Q: The target is UPF0235 protein A3F66_03150, from candidate division TM6 bacterium RIFCSPHIGHO2_12_FULL_32_22.

Its sequence is: MPIILDIKVFPNSGKQEFKIDNDQLKCYLKSSPEKGKANQELIKMLSKQLNLGQFNFSILSGMTTRLKKVRVNTDLSLDEVLKRLNGAL

The starting antibody Fv, numbered sequentially along each chain, is: VH: QVQLVQSGAEVKKTGSSVKVSCKASGYTFTNFAMHWVRQAPGQALEWMGHFYTSSGGAKYNDKFKGRVTLTVDRSMSTAYMELSSLRSEDTAMYYCKTERSKGDYWGQGTMVTVSS VL: DIVMTQSPDSLAVSLGERATINCKSSQSLYSSIVGEYVLTWYQQKPGQPPKLLIYWASKRASGVPDRFSGSGSGTDFTLTISSLQAEDVAVYYCQNDNYRSRTFGQGTKVEIK

This is the structural model for those sequences.
């Protein structure tokens, strides 16, 4: 099974945080919603939290929307990925 | 080749505990959560919980909370499931399994028989 | 907990004929984290652990013959074996595979008529 995540992005939030809330993976980030800026910050945040180089992440859909589908090239299981992003699982 | 090898069958008395081991090989142990699933004879499968092998900690099915303890030994690539205060209805085949992006792998099963 | 109900409990099908197994969940299996219906199908033969057949309602696992297909959405799902083979005699389980809750159907035994 591939690791593909649907992430709801909240730009202009004043913080950088992943949260699982109401069974939805949310990403609060600081960048404006302008095309490219929020996407770049999302990839950087994922790279940091999962300890993976940025080339391991591809935005498959939602390039210009808040709901983004992101492919993660990793040997980690989904359970391990979600644990690292949310911390409290 | 991915392989999960479990410890041998156990016969236990009610009120005692059992600890089943699951030794993993053929993959990076810390990349995948280890799940435990049981199946009473002639019954459906039942998820017991899983252990986050890299980050640590476990998540349990509430039905077993307080009686199940999941642990790992990373140096031996081995997961453990301990079930305490055994009851006759705990008689079952106990499986370890991984969850992978490219498929599941299951241990061969460990039969635990609980009698008074 | 999400209750998974399979039908029928047992099914006898002639070799080469179509076998159809239904699975109904008490709640939608849509995961807003993976963007898919997290419904999994397993095959279990006597004396063996379960084998993964289908994940995300319709995706065949690696090495699974294309006579196995999954379909459905929401709460209603189907496993189809388009041409039953002798080696397909087994018990089939559906599973809610949500990371927060993992529950199995009661199983459907498939036999040769």
């Amino acid at each position: 099974m591939p690791i593909i995540l649907d992430i709801k992005v909240f730009p202009n939030s004043g913080k950088q945080e992943f949260k699982i809330d109401n069974d939805q993976l949310k990403c609060y980030l600081k960048s404006s919603p302008e095309k490219g800026k929020a996407n770049q910050e999302l990839i950087k945040m994922l790279s940091k939290q999962l300890n993976l180089g940025q080339f391991n992440f591809s935005i498959l859909s939602g390039m210009t929307t808040r709901l983004k589908k992101v492919r993660v090239n990793t040997d980690l299981s989904l359970d391990e990925v979600l644990k690292r992003l949310n911390g409290a699982l | 080749q991915v392989q999960l090898v479990q410890s041998g069958a156990e016969v236990k008395k009610t009120g005692s505990s059992v600890k089943v081991s699951c030794k993993a090989s053929g993959y990076t142990f810390t990349n995948f959560a280890m799940h435990w699933v049981r199946q009473a004879p002639g019954q459906a499968l039942e998820w017991m919980g899983h252990f986050y092998t890299s980050s640590g900690g476990a998540k349990y099915n509430d039905k077993f909370k307080g009686r199940v303890t999941l642990t790992v030994d990373r140096s031996m690539s081995t997961a453990y499931m301990e079930l305490s205060s055994l009851r006759s209805e705990d008689t079952a085949m106990y499986y370890c399994k991984t969850e992978r992006s490219k498929g599941d792998y299951w241990g061969q099963g460990t039969m635990v028989t609980v009698s008074s | 907990d999400i209750v998974m109900t399979q039908s029928p409990d047992s099914l006898a099908v002639s070799l080469g004929e179509r076998a159809t197994i239904n699975c109904k969940s008490s709640q939608s299996l849509y995961s807003s984290i993976v963007g898919e219906y997290v419904l999994t199908w397993y095959q279990q033969k006597p004396g063996q652990p379960p084998k993964l057949l289908i994940y995300w309602a319709s995706k065949r696992a690696s090495g699974v013959p294309d006579r196995f297909s999954g379909s459905g959405s929401g709460t209603d799902f189907t496993l189809t074996i388009s041409s039953l083979q002798a080696e397909d005699v087994a018990v089939y389980y559906c599973q809610n595979d949500n990371y927060r809750s993992r529950t199995f159907g009661q199983g459907t035994k498939v036999e040769i008529k």

All structures and substitution effects here are computed predictions, not measurements.

What does heavy-chain p.Ser101Thr, in CDR-H3, do?

A: Predicted affinity is about the same, so the starting design remains the baseline. Serine only grazes target Met1, and so does threonine. The added methyl group appears to find nothing useful to rest against.

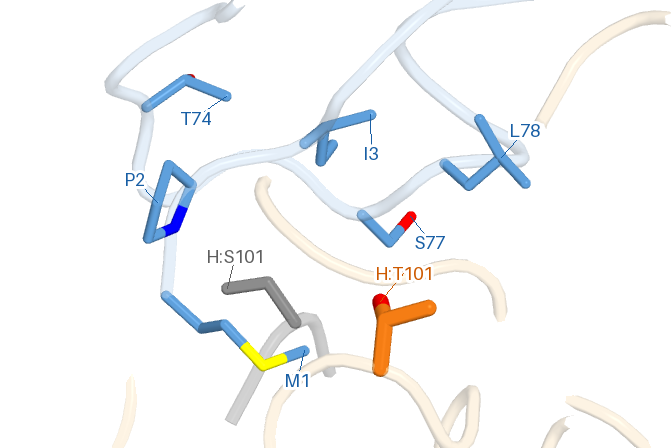
Heavy-chain p.Ser101Thr, with the old side chain in gray, the new one in orange, and target residues including Met1, Ser77 and Leu78 in blue. Throughout, dashed lines are the polar contacts of just the one model drawn; the text goes by what most predictions agree on, which may be fewer bonds.

Q: What about heavy-chain p.Phe32His in CDR-H1 together with p.Ser54Tyr in CDR-H2?

A: Predicted affinity rises, and this candidate becomes the baseline. Phenylalanine lies against target Asp75 and Ser77, whereas histidine keeps the Ser77 contact and uses its polar ring to hydrogen-bond to the Asp75 backbone. Tyrosine trades serine's hydrogen bond to target Arg84 for packing against that residue, while the backbone bond to target Glu80 persists. Either change could account for the gain.

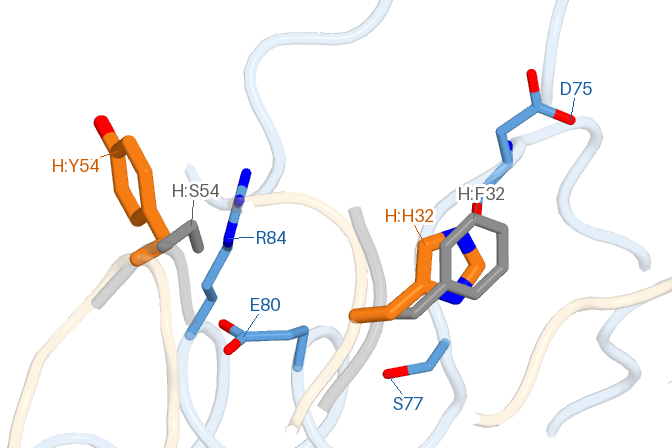
Heavy-chain p.Phe32His and p.Ser54Tyr, with target Asp75, Ser77, Glu80 and Arg84.

Q: And heavy-chain p.Ala33Arg, in CDR-H1?

A: Predicted affinity falls sharply, and alanine stays. It sits against target Asp79 while its backbone hydrogen-bonds to target Ser77. Arginine might seem a natural partner for aspartate, but this candidate cannot be placed reliably on the target. The likely reason is a lack of room for so long a side chain.

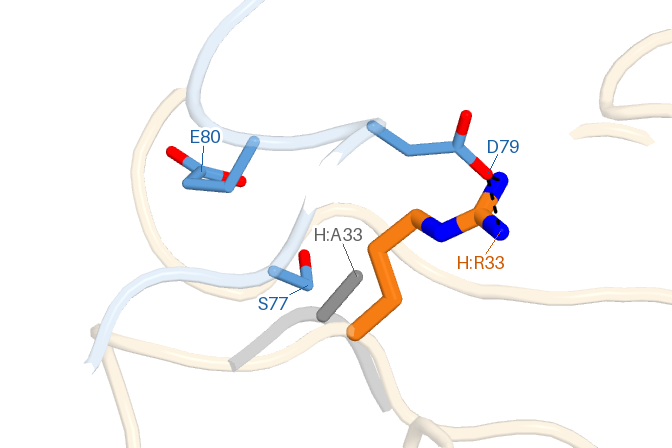
Heavy-chain p.Ala33Arg, with target Ser77, Asp79 and Glu80.

Q: How does heavy-chain p.Asn31Ile in CDR-H1 fare alongside light-chain p.Trp56Val in CDR-L2?

A: Predicted affinity decreases, so neither is kept. Isoleucine preserves asparagine's backbone bond to target Ser77 but leans on target Asp75 instead of Leu76. Valine loses tryptophan's faint contact with target Met1 and Pro2.

Elsewhere, heavy-chain Ser55 gains a hydrogen bond to target Glu80, but heavy-chain His32 loses its bond to target Asp75, and heavy-chain Ser101 and light-chain Tyr55 lose their interactions with target Met1. Those losses may explain the decrease, though they cannot be assigned to either substitution.

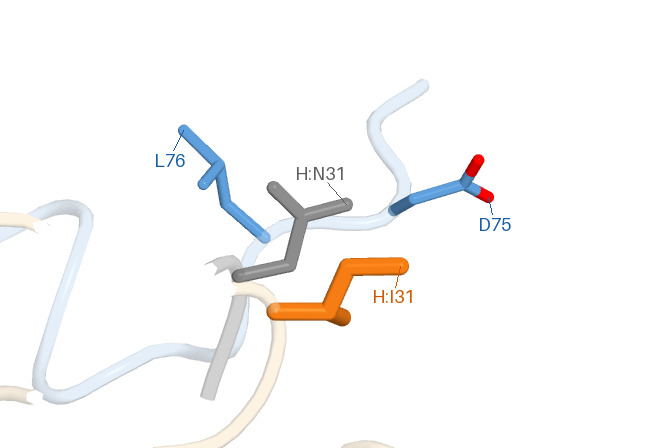
Heavy-chain p.Asn31Ile, with target Asp75 and Leu76.

Q: What happens with heavy-chain p.Asn31Trp alone?

A: There is a large fall in predicted affinity, and the baseline stands. Asparagine rests on target Leu76 and pairs its backbone with that of target Ser77. With tryptophan, no trustworthy arrangement of the complex emerges. Its rigid double ring may be too bulky where the two backbones meet.

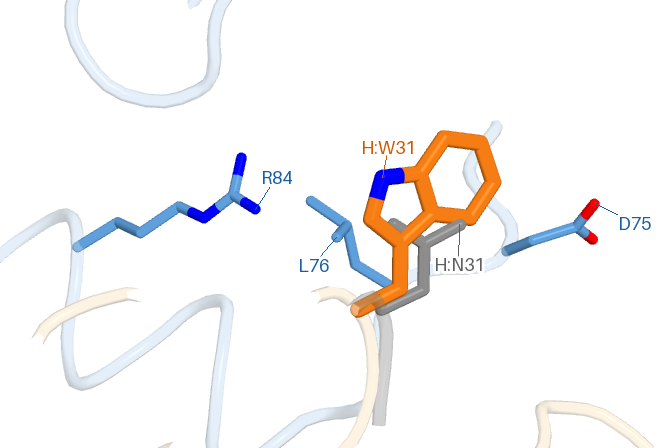
Heavy-chain p.Asn31Trp, with target Asp75, Leu76 and Arg84.

Q: What about light-chain p.Gly35Ser, in CDR-L1?

A: Predicted affinity increases, and serine joins the baseline. Glycine hardly reaches target Asp6 and Lys69, while serine supplies a hydroxyl and hydrogen-bonds to Asp6. Light-chain Ser32 also gains a bond to the backbone of target Asp23. These gains seem to outweigh the loss of heavy-chain Ala33's bond to target Ser77, along with the hold of heavy-chain Ser101 and light-chain Tyr55 on target Met1.

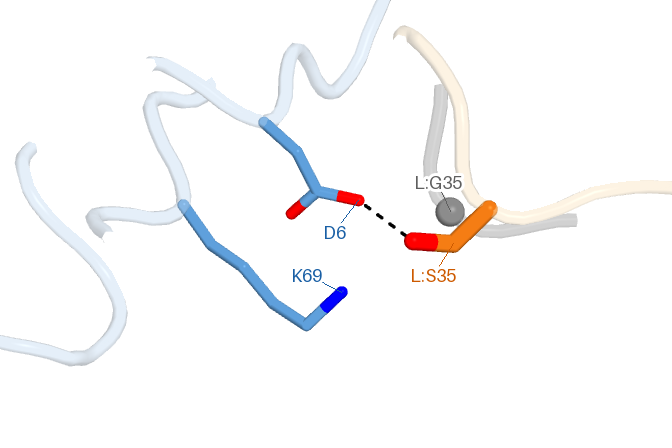
Light-chain p.Gly35Ser, with target Asp6 and Lys69.

Q: And light-chain p.Arg100Asp, in CDR-L3?

A: Predicted affinity falls, so arginine is retained. It forms a salt bridge with target Asp23, whereas aspartate makes no lasting contact. Light-chain Ile33 also stops packing against Asp23. A short, negative side chain probably suits this acidic spot poorly.

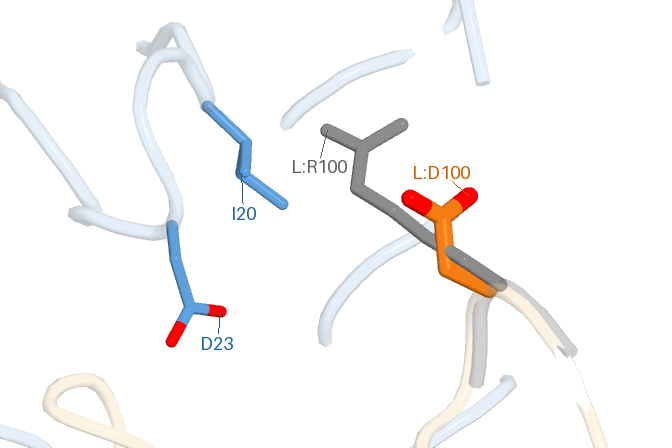
Light-chain p.Arg100Asp, with target Ile20 and Asp23.

Q: What does heavy-chain p.Gly56Leu do in CDR-H2?

A: It leaves predicted affinity essentially unchanged and is not carried forward. Glycine just brushes target Lys83, and leucine has no consistent partner, so its hydrophobic surface seems to go unused. Light-chain Ile33 again loses its contact with target Asp23, here without evident cost.

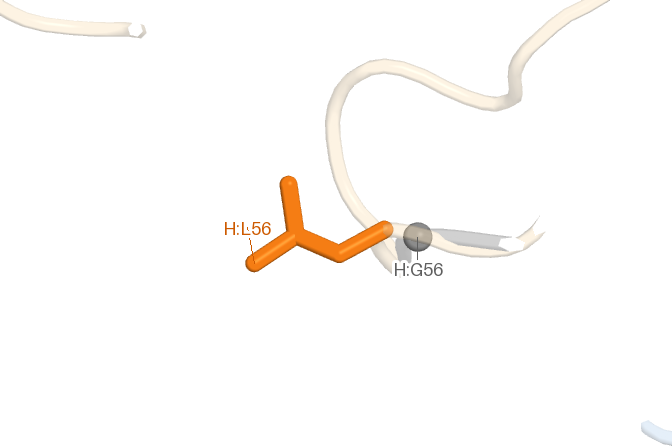
Heavy-chain p.Gly56Leu, with no target residue near enough to be drawn.

Q: How about heavy-chain p.Tyr52Ile in CDR-H2 with p.Lys102Tyr in CDR-H3?

A: The pair lowers predicted affinity and is set aside. Heavy-chain Tyr52 spans target Asp79 and Lys83, but the smaller isoleucine reaches only Lys83. At heavy-chain position 102, lysine has no stable contact in this baseline, and tyrosine merely skims target Asp75 and Ser77. The backbone bond between heavy-chain Asn31 and target Ser77 also disappears. Losing the broad ring at position 52 is a plausible cause, but it is not tested alone.

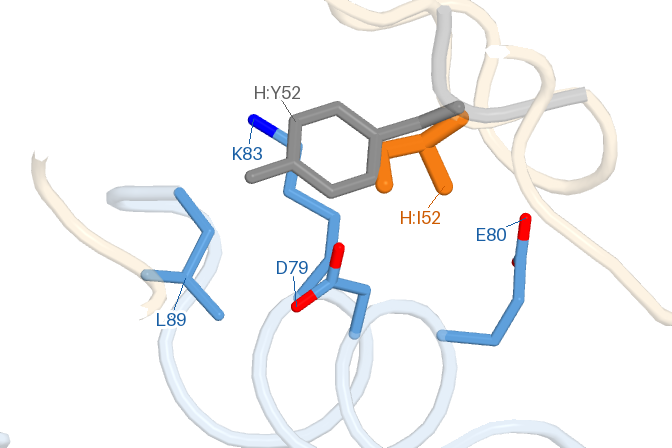
Heavy-chain p.Tyr52Ile, with target Asp79, Glu80, Lys83 and Leu89.

Q: And heavy-chain p.His50Tyr, in CDR-H2?

A: Predicted affinity holds roughly level, and the baseline keeps histidine. Both rings make only glancing contact with target Asp79. Heavy-chain His32 gains packing against target Leu76, perhaps offsetting the loss of heavy-chain Asn31's bond to target Ser77 and light-chain Ile33's contact with target Asp23.

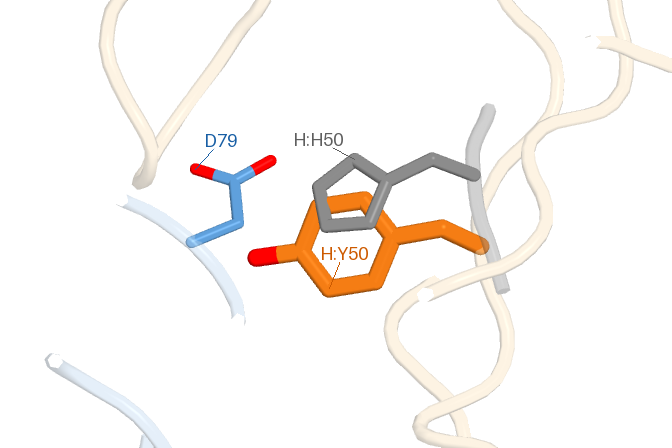
Heavy-chain p.His50Tyr, with target Asp79.

Q: What comes of light-chain p.Ile33Leu in CDR-L1 plus p.Tyr99Leu in CDR-L3?

A: Predicted affinity decreases steeply, and both are dropped. Light-chain Leu33 keeps isoleucine's backbone bond to target Asp6 and its packing against Ile20, Asp23, Gln24 and Leu25, but loses Leu82. Light-chain Leu99 still meets target Leu82, yet lacks tyrosine's reach to Leu89. Shape, beyond hydrophobicity alone, appears to matter in covering these leucines, although each substitution's share is unknown.

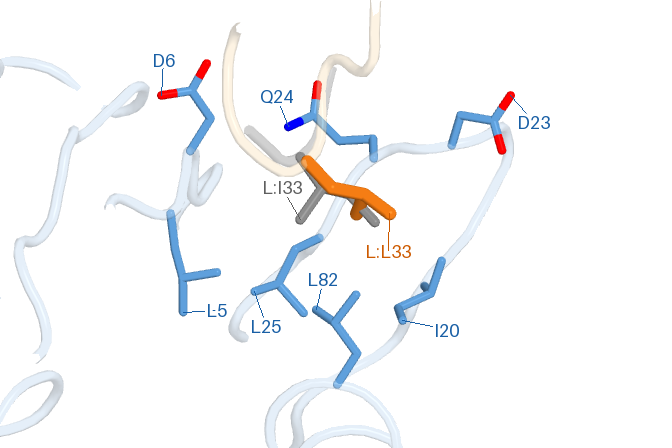
Light-chain p.Ile33Leu, with target residues including Asp6, Ile20, Gln24, Leu25 and Leu82.

Q: What about heavy-chain p.Tyr54Phe with light-chain p.Tyr99Arg?

A: Predicted affinity falls, leaving the baseline as it is. Phenylalanine lies against target Arg84 just as tyrosine does. Arginine, however, gives up tyrosine's packing against target Leu82 and Leu89 for marginal contacts with Ile20, Asp23, Asp79 and Leu82. That makes the charged residue at a hydrophobic patch the likelier cause, though the pair cannot prove it.

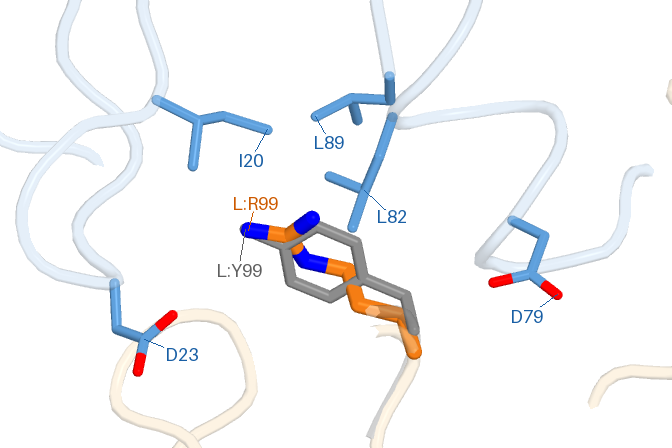
Light-chain p.Tyr99Arg, with target Ile20, Asp23, Asp79, Leu82 and Leu89.

Q: How do heavy-chain p.Asn31Leu in CDR-H1 and p.Ser55Tyr in CDR-H2 do together?

A: Predicted affinity hardly moves, and the candidate is not adopted. Leucine keeps asparagine's contacts with target Leu76 and Ser77 and adds packing against Asp75. Tyrosine rests on target Arg84, where serine rests on Lys83. Both may simply be tolerated, or their effects may cancel.

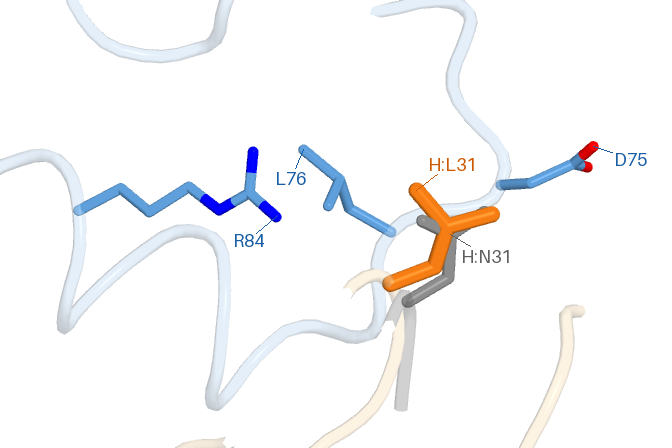
Heavy-chain p.Asn31Leu, with target Asp75, Leu76 and Arg84.

Q: And heavy-chain p.His32Met with p.Ser55Asp, in the same two loops?

A: Predicted affinity rises, making this the new baseline. Methionine stays against target Ser77 but gives up histidine's hydrogen bond and packing with Asp75, which heavy-chain Asn31 now touches. Aspartate turns serine's simple contact with target Lys83 into a salt bridge. That charge pairing is an appealing explanation, but methionine may contribute too.

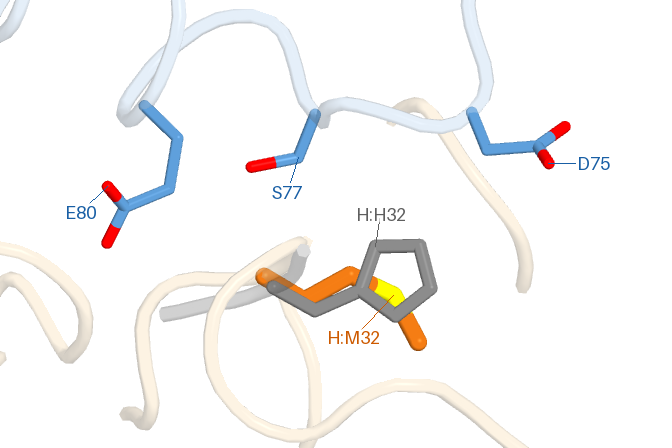
Heavy-chain p.His32Met, with target Asp75, Ser77 and Glu80.

Q: What does light-chain p.Ser31Leu do in CDR-L1?

A: It increases predicted affinity and is kept. Serine has no persistent target contact, while leucine lightly touches the hydrophobic target Leu78. Heavy-chain Asn31 meanwhile loses its packing against target Asp75. Such small contact changes do not really explain the gain.

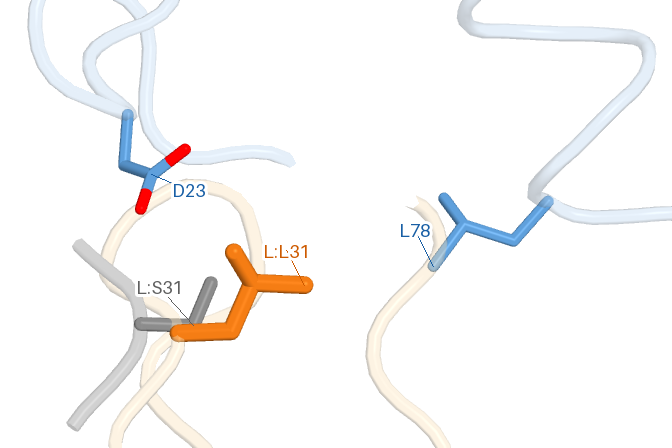
Light-chain p.Ser31Leu, with target Asp23 and Leu78.

Q: Which design is best overall?

A: That last candidate, whose predicted affinity is far above that of the starting design and whose interface is modelled with confidence. Relative to the start, it carries heavy-chain p.Phe32Met, p.Ser54Tyr and p.Ser55Asp, and light-chain p.Ser31Leu and p.Gly35Ser.

Its sequence is: VH: QVQLVQSGAEVKKTGSSVKVSCKASGYTFTNMAMHWVRQAPGQALEWMGHFYTYDGGAKYNDKFKGRVTLTVDRSMSTAYMELSSLRSEDTAMYYCKTERSKGDYWGQGTMVTVSS VL: DIVMTQSPDSLAVSLGERATINCKSSQSLYLSIVSEYVLTWYQQKPGQPPKLLIYWASKRASGVPDRFSGSGSGTDFTLTISSLQAEDVAVYYCQNDNYRSRTFGQGTKVEIK

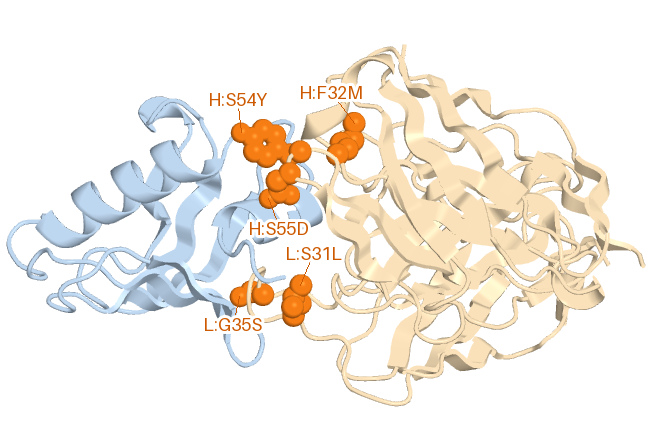
The whole final complex, with the target in pale blue, the binder in pale orange and side chains that differ from the start as orange spheres.

Q: So what does this target want from a binder?

A: The predictions favor a heavy chain that fits closely along target Asp75 to Arg84. Heavy-chain Asn31 and a small Ala33 bond through their backbones to target Ser77, with Met32 packed alongside. Target Asp79 takes a hydrogen bond from heavy-chain His35, packing from heavy-chain Tyr52 and a salt bridge from light-chain Arg102. Further along that helix, an aromatic ring at heavy-chain position 54 meets target Arg84 and an aspartate at 55 meets target Lys83, though these and Met32 are supported only by paired substitutions.

On the light chain, the predictions favor Ile33 and Tyr99 over the hydrophobic surface formed by target Ile20, Leu82 and Leu89. They also favor a small hydrogen-bonding side chain at position 35 for target Asp6 and Lys69, a positive charge at 100 for target Asp23, and leucine at 31 near target Leu78.

The changes to avoid, by these predictions, are very bulky residues at heavy-chain positions 31 and 33, a negative charge facing target Asp23, and probably removal of the rings at heavy-chain 52 and light-chain 99. The larger side chains tried at heavy-chain 50, 56 and 101 bring no predicted benefit.